# Edits to a minibinder against a Moorena SPOR domain-containing protein

The target was a SPOR domain-containing protein from Moorena, possibly represented by just one of its domains.

Target sequence: MSYSQRLYPWALIRLLPKMQRMVVRRFRNRSDAEGHLQALKRLMPDEKFIIIFDLPDPMEGESTDDESTDEES

Starting binder sequence: SPNVKFWANVLAQHAKRGEVEPVRAIYEVIIESGDKDAYKIGLKAIKRALRYLKNKKDPATRKVYKLLKKYREELKKLLQ

Folding the sequences together gives this model.
Amino acid sequence: MSYSQRLYPWALIRLLPKMQRMVVRRFRNRSDAEGHLQALKRLMPDEKFIIIFDLPDPMEGESTDDESTDEES
Amino acid sequence: SPNVKFWANVLAQHAKRGEVEPVRAIYEVIIESGDKDAYKIGLKAIKRALRYLKNKKDPATRKVYKLLKKYREELKKLLQ
């Protein structure tokens, strides 16, 4: 996770095989990312692009507390 | 795998925002991987999102809620 992720949390992502990804560009605002996404879809209609909100995980989260719901029976 | 955790967390985050398109696209990434760890971690993230969305009333979140219930059952089957 880089310094630029904190300043530009909206990431335009090109999806790659095997759950890989390429960050095309980061943006401060979603609307700027949307504009760029539309241009890329026109230029490369066979490629998969998405916009995500991608911030560094400051705490990793305490996931054990969140995962206690599977034992219903 | 750090890629699995990344995608699962982003899926849940977008689901909480009621954003169907990213949720669907990321679920496809998880499913196409064929990776049971991806299924397991994705299922956990989906369950978290379902808990958050359970009482949300707006149409976008209700649409995502229904989609996630479908995905939850699909992943449960893949993990049996």
């Amino acid at each position: 996770m880089s310094y630029s992720q904190r300043l530009y949390p909206w990431a335009l992502i090109r999806l790659l095989p095997k759950m890989q990804r390429m960050v095309v560009r980061r943006f401060r605002n979603r609307s700027d990312a949307e504009g760029h996404l539309q241009a890329l879809k026109r230029l490369m209609p066979d490629e998969k692009f998405i916009i995500i909100f991608d911030l560094p995980d400051p705490m990793e989260g305490e996931s054990t507390d969140d995962e206690s719901t599977d034992e219903e029976s | 795998s750090p890629n699995v955790k990344f995608w699962a967390n982003v899926l849940a985050q977008h689901a909480k925002r009621g954003e169907v398109e990213p949720v669907r696209a990321i679920y496809e990434v998880i499913i196409e991987s064929g990776d049971k760890d991806a299924y397991k971690i994705g299922l956990k993230a989906i369950k978290r999102a379902l808990r958050y969305l359970k009482n949300k009333k707006d149409p976008a979140t209700r649409k995502v809620y229904k989609l996630l219930k479908k995905y939850r059952e699909e992943l449960k089957k893949l993990l049996q």

All structures were computed, and every statement about binding rests on a prediction for the modelled interface, with nothing measured.

## Valine in place of His14 and leucine in place of Lys69

The first variant carried valine in place of His14 (helix 1) and leucine in place of Lys69 (helix 4), and was expected to be a far stronger binder than the starting design. His14 had packed against the target's Ile52 and hydrogen-bonded to the backbone of its Phe53. Val14 made no lasting contact, but the binder shifted and its Gln13 took over both roles. The binder's Asn3 also gained a hydrogen bond to the backbone of target Met19, while its Val4, Phe6 and Trp7 lost some packing.

Removing the histidine may have let glutamine reach the target strand more comfortably. Position 69 was out of contact with either side chain, but the edits were not tested separately, so neither could be given the credit. Both were kept, and this variant became the incumbent, the best design so far.

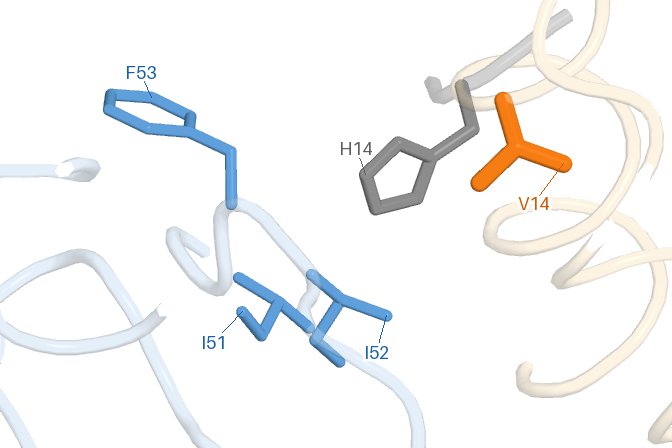
Valine in place of binder His14 near target Ile51, Ile52 and Phe53, with the old side chain gray, the new one orange and target residues blue. Each close-up shows one of several predicted models, with close polar atoms joined by dashes; the text goes by what most predictions agree on, which may be fewer bonds.

## Lysine in place of Arg48

Lysine in place of Arg48, in helix 3, had no appreciable predicted effect. The arginine had only grazed Ser63 and Asp70 in the target's acidic tail. The lysine packed against target Met59, and binder Ala25 came into contact with the target's own Lys48. The edit preserved the positive charge, and these small rearrangements apparently mattered little. The incumbent stood.

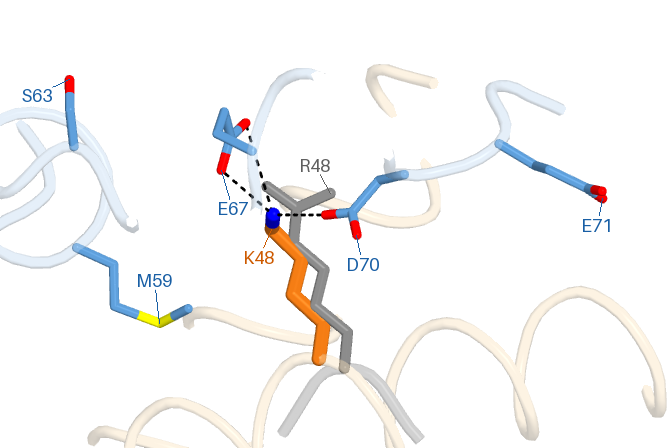
Lysine in place of binder Arg48, with target Met59, Ser63, Glu67, Asp70 and Glu71.

## Glutamine in place of Ala38

With glutamine in place of Ala38, also in helix 3, predicted binding matched the incumbent's. Alanine had scarcely reached the target's Lys18 and Met19, whereas the longer glutamine packed on both and hydrogen-bonded to the Lys18 backbone. However, binder Asn3 lost its hydrogen bond to the target's Met19 backbone, and binder Glu28 its salt bridge to target Lys48. Gains and losses may have cancelled, and the edit was dropped.

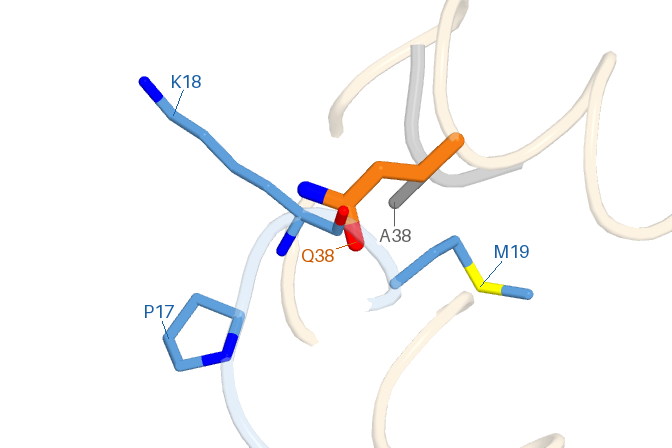
Glutamine in place of binder Ala38, beside target Pro17, Lys18 and Met19.

## Valine in place of Ile41

The predicted effect of valine in place of Ile41 was neutral. Both branched hydrophobic side chains packed from helix 3 onto the target's Met19, suggesting that the extra carbon of isoleucine was dispensable. Ile41 was retained.

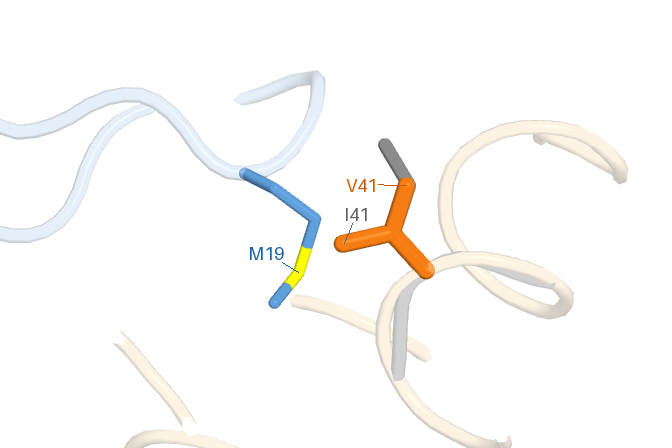
Valine in place of binder Ile41 near target Met19, with the old binder laid onto the new pose.

## Tyrosine in place of Trp7

Tyrosine in place of Trp7, in helix 1, gave a variant expected to be a stronger binder. Tryptophan had lain against the target's Leu15, Met19 and Arg21 and donated a hydrogen bond to the Met19 backbone. Tyrosine still covered Leu15 and Met19, but packed on Gln20 instead of Arg21 and moved the hydrogen bond to the Gln20 backbone.

The binder also repositioned. Its Phe6 reached target Ile13 and its Val10 reached target Ile50, while its Ile26 and Ile41 left target Leu15 and Met19, respectively. Binder Asn3 traded its hydrogen bond to Met19 for packing. Since either ring offered a hydrophobic face and a hydrogen-bond donor, the benefit may have come from how the whole helix settled in this sequence. This variant became the incumbent.

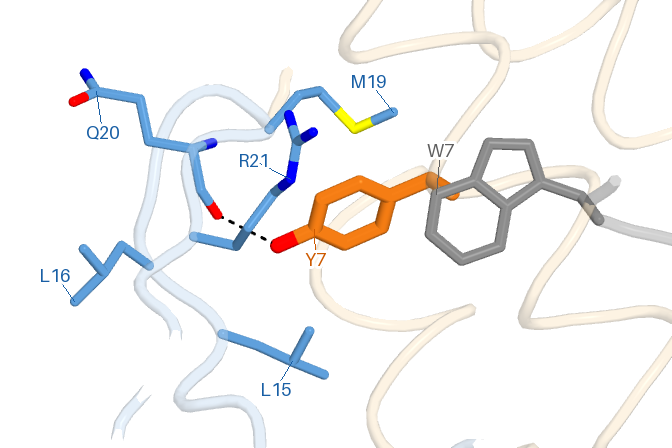
Tyrosine in place of binder Trp7 among target Leu15, Leu16, Met19, Gln20 and Arg21, with the old binder laid onto the new pose.

## Lysine in place of Arg48, with Tyr7 present

On the new incumbent, lysine in place of Arg48 again left predicted binding essentially unchanged. Arginine had brushed the target's Asp70 and Ser73, and lysine found no consistent partner. The target's tail seemed to offer this position no fixed anchor, and Arg48 stayed.

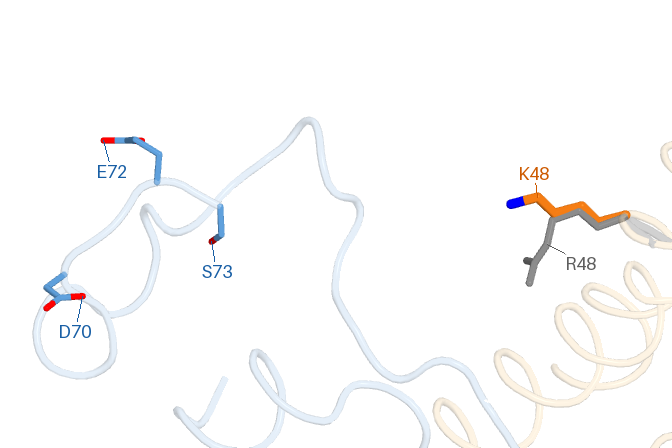
Lysine in place of binder Arg48, with target Asp70, Glu72 and Ser73.

## Tryptophan in place of Ala38

For tryptophan in place of Ala38, the predicted effect was negative. The large indole packed on the target's Met19, as alanine already had, and found no further partner. Binder Tyr7 lost its packing on target Gln20, and binder Val10 lost target Ile50. Binder Asn3 reverted from packing on Met19 to bonding with its backbone, and binder Glu32 formed a salt bridge with target Lys48. Given that flexible glutamine had been tolerated here, the rigid bulk of tryptophan may have disturbed the seating of helix 1. The edit was discarded.

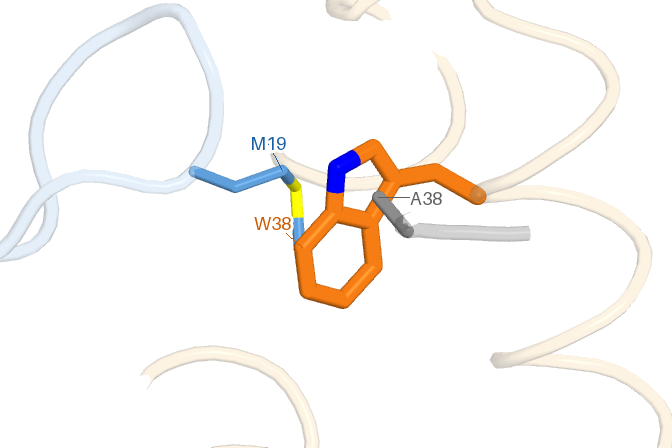
Tryptophan in place of binder Ala38, next to target Met19.

## Tryptophan in place of Gln13, glutamate in place of Arg17 and lysine in place of Arg48

This variant combined tryptophan in place of Gln13, glutamate in place of Arg17 and lysine in place of Arg48, and was expected to be a weaker binder. Trp13 preserved the packing on the target's Ile52 and Phe53 but lacked glutamine's hydrogen bond to the Phe53 backbone. Glu17 turned an unfavorable pairing of like charges with target Arg30 into a salt bridge, yet gave up arginine's hydrogen bond to the backbone of target Ile51. Elsewhere, binder Val4 gained target Met19 and binder Val10 lost target Ile50.

The lysine made no sustained contact and had been neutral alone, which pointed to the helix 1 edits without distinguishing between them. Hydrogen bonds to the target strand were plausibly worth more than an exposed salt bridge. None of the edits was kept.

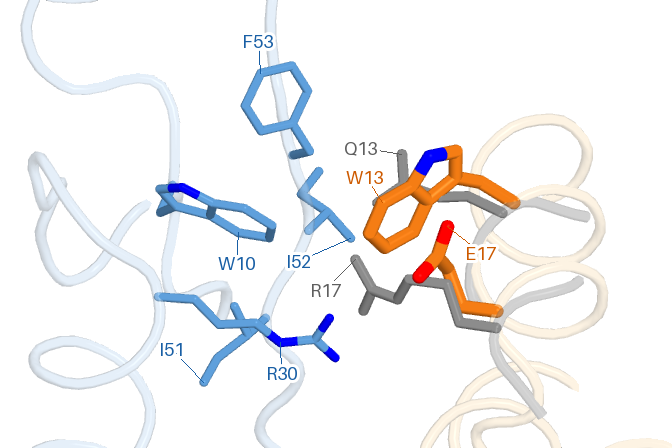
Tryptophan in place of binder Gln13 and glutamate in place of binder Arg17, with target Trp10, Arg30, Ile51, Ile52 and Phe53.

## Valine in place of Ile46

Valine in place of Ile46 made no evident difference to predicted binding. Neither side chain at this helix 3 position engaged the target, and the binder apparently accommodated the slightly smaller one. The incumbent remained.

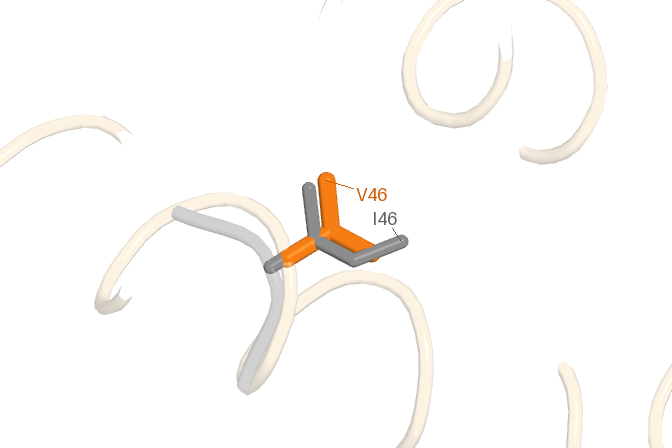
Valine in place of binder Ile46, with no target residue near enough to be drawn.

## Tryptophan in place of Phe6, leucine in place of Ala25 and alanine in place of Gly42

Together, tryptophan in place of Phe6, leucine in place of Ala25 and alanine in place of Gly42 had a positive predicted effect. In helix 1, Trp6 kept phenylalanine's contacts with the target's Ile13, Arg21 and Ile52 and extended to Leu15. In helix 2, Leu25 packed on target Lys48, as alanine had. Position 42, in helix 3, stayed clear of the target. Binder Val4 replaced binder Asn3 against target Met19, and binder Val10 lost target Ile50.

The wider ring may have covered the hydrophobic strand surface more fully, leucine could offer more surface to the lysine's aliphatic stem, and alanine generally stabilizes helices relative to glycine. Their separate contributions were unresolved, and all three passed into the new incumbent.

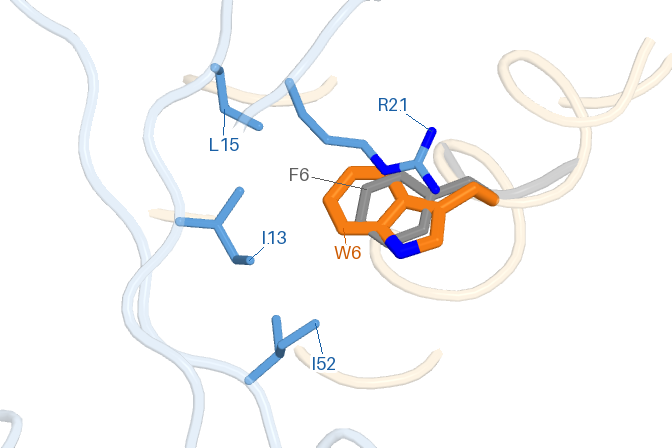
Tryptophan in place of binder Phe6 among target Ile13, Leu15, Arg21 and Ile52, with the old binder laid onto the new pose.

## Tryptophan in place of Tyr7

A variant with tryptophan in place of Tyr7, restoring the original residue, was expected to bind about as well as the incumbent. Tryptophan kept the packing on the target's Leu15 and Met19, added Gln20, and moved the backbone hydrogen bond from Gln20 back to Met19, where binder Asn3 also bonded. The binder's Val4, Trp6 and Glu28 lost packing on target Met19, Leu15 and Lys48, respectively. Tyrosine's earlier advantage therefore seemed to depend on the surrounding sequence. Tyr7 was retained.

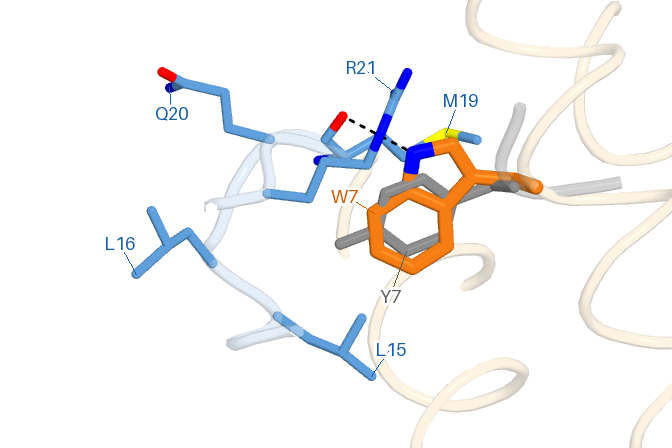
Tryptophan in place of binder Tyr7, with target Leu15, Leu16, Met19, Gln20 and Arg21.

## Tryptophan in place of Val29

A weaker binder was expected with tryptophan in place of Val29, in helix 2. Valine had fitted against the target's Leu15, Met19 and Lys48. Tryptophan left Lys48, reached Gln20 and Arg21, and hydrogen-bonded to the backbones of Leu16 and Gln20. Although binder Leu25 gained target Ile50, binder Trp6 and Tyr7 both lost target Leu15, and Trp6 also lost target Ile13. The new ring probably competed for a surface that the helix 1 aromatics already served well. Val29 stayed.

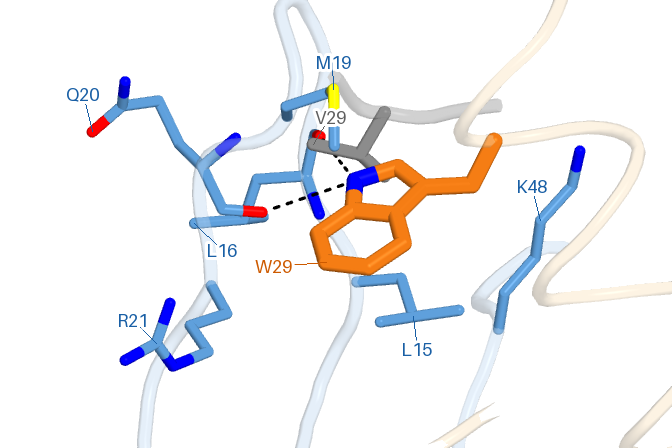
Tryptophan in place of binder Val29, with target Leu15, Leu16, Met19, Gln20, Arg21 and Lys48.

## Valine in place of Pro22

Valine in place of Pro22 had a negative predicted effect. Both residues packed on the target's Ile50, but with valine the binder's Glu21 lost its salt bridge to target Lys41 and its Gln13 no longer packed on target Phe53. Proline suits the first turn of a helix, and here its rigidity may have held the start of helix 2 and the adjoining loop in position. The edit was rejected.

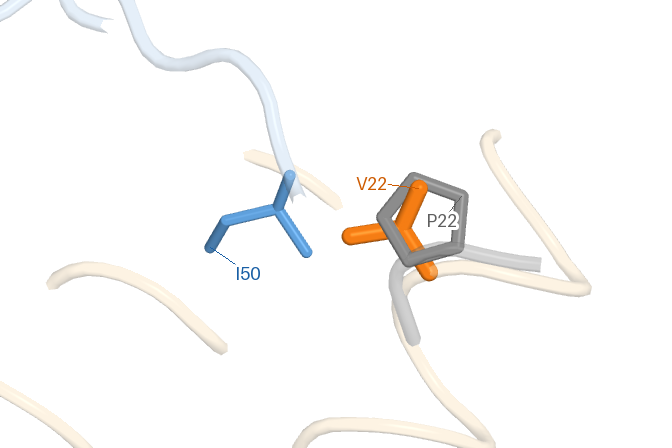
Valine in place of binder Pro22, against target Ile50.

## Phenylalanine in place of Trp6 and serine in place of Tyr7

The variant with phenylalanine in place of Trp6 and serine in place of Tyr7 was expected to be a weaker binder. Phe6 held the target's Arg21 and Ile52 but missed Ile13 and Leu15. Ser7 touched only target Met19, losing Leu15 and the hydrogen bond to the Gln20 backbone. The binder's Pro22 and Ile26 left target Ile50 as its Leu25 moved onto it, while its Ile26 and Asn3 picked up target Leu15 and Met19, respectively. Shrinking both aromatics probably left the hydrophobic patch poorly covered, though the loss could not be assigned to either edit alone. Neither was kept.

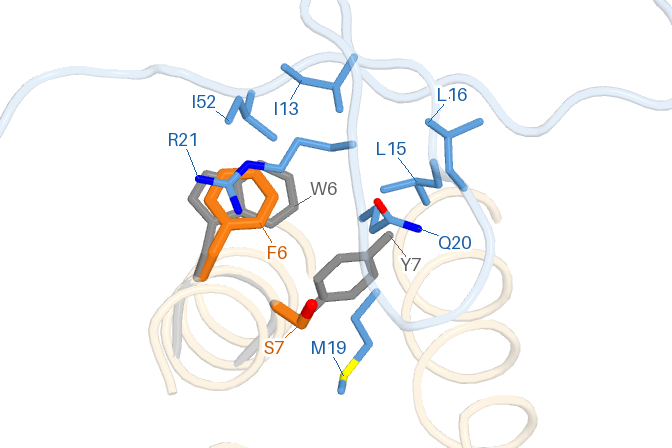
Phenylalanine in place of binder Trp6 and serine in place of binder Tyr7, with target Ile13, Leu15, Leu16, Met19, Gln20, Arg21 and Ile52.

## Arginine in place of Lys76

Predicted binding was indifferent to arginine in place of Lys76. The edit conserved the charge at a helix 4 position where neither residue held contact with the target, and it was not adopted.

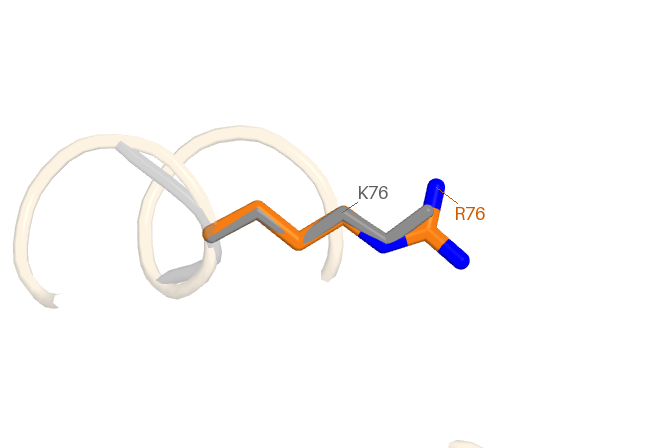
Arginine in place of binder Lys76, with the old binder laid onto the new pose and no target residue near enough to be drawn.

## Leucine in place of Val4 and glutamine in place of Glu28

Leucine in place of Val4 and glutamine in place of Glu28 had a neutral predicted effect when made together. In helix 1, Leu4 packed on the target's Met19 as valine had. In helix 2, uncharged Gln28 still lay against target Lys48 but could not form the salt bridge. Either that ion pair contributed little or the larger leucine offset its loss. The incumbent was unchanged.

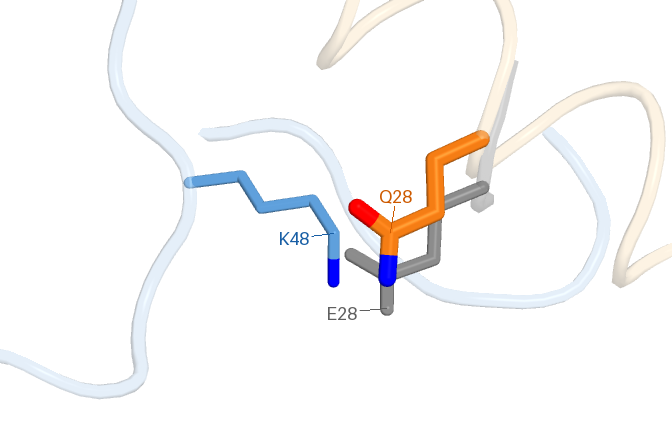
Glutamine in place of binder Glu28, beside target Lys48.

## Tryptophan in place of Glu32

With tryptophan in place of Glu32, in helix 2, the design was expected to be a far weaker binder. Glutamate had been only marginally in touch with the target's Lys48, tryptophan made no stable contact, and binder Glu28 stopped packing on that lysine. These modest changes did not explain so large a loss, although removing a negative charge near the lysine may have contributed. Glu32 was kept.

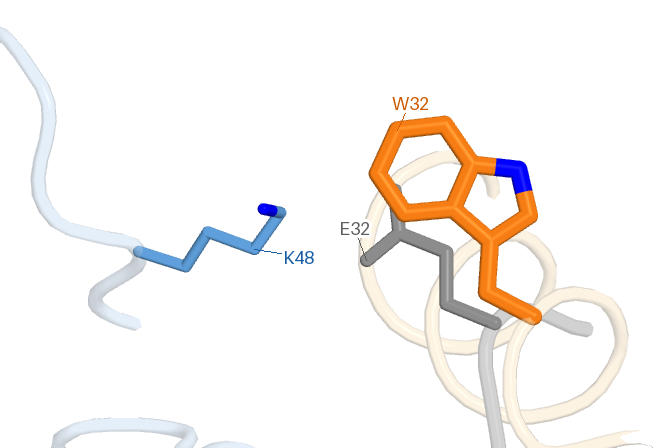
Tryptophan in place of binder Glu32, near target Lys48.

## The best design

The best design overall differed from the start by Trp6, Tyr7, Val14, Leu25, Ala42 and Leu69. It was expected to be a far stronger binder than the starting design, and its interface was predicted with confidence.

Final binder sequence: SPNVKWYANVLAQVAKRGEVEPVRLIYEVIIESGDKDAYKIALKAIKRALRYLKNKKDPATRKVYKLLLKYREELKKLLQ

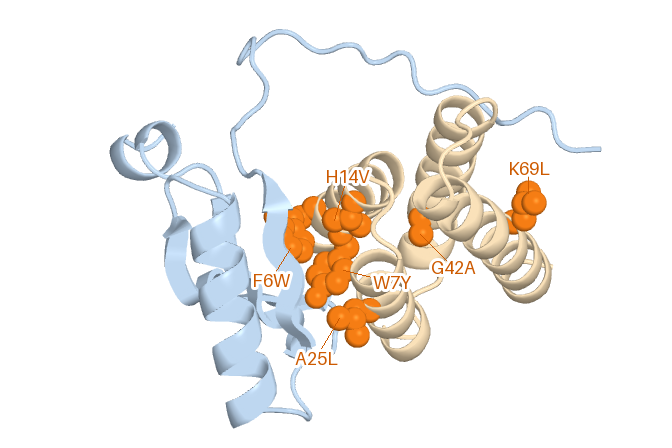
The whole final complex, with the target pale blue, the binder pale orange and the side chains that differ from the start shown as orange spheres.

## What the predictions favored

The predictions favored hydrophobic coverage of the target's strands at Ile13, Leu15, Met19, Ile50 and Ile52. Large aromatics at binder positions 6 and 7 supplied much of it: tryptophan at 6, and at 7 either tyrosine or tryptophan, each able to hydrogen-bond to the target backbone. Compact nonpolar residues at positions 4, 10, 29 and 38 completed the cover, with helix 2 contributing Pro22 and Ile26 against target Ile50.

Beside this patch, the favored designs used polar side chains to bond to the target backbone, with binder Gln13 reaching Phe53 and binder Arg17 reaching Ile51, and had valine at position 14. Binder glutamates 19, 21 and 28 paired with target Arg30, Lys41 and Lys48, though the last pairing may have been dispensable.

The predictions disfavored tryptophan at binder positions 29, 38 and especially 32, valine in place of Pro22, shrinking both aromatics together, and giving up the backbone bonds of positions 13 and 17 together, even for a salt bridge. Conservative edits at positions 41, 46, 48 and 76 brought no predicted gain.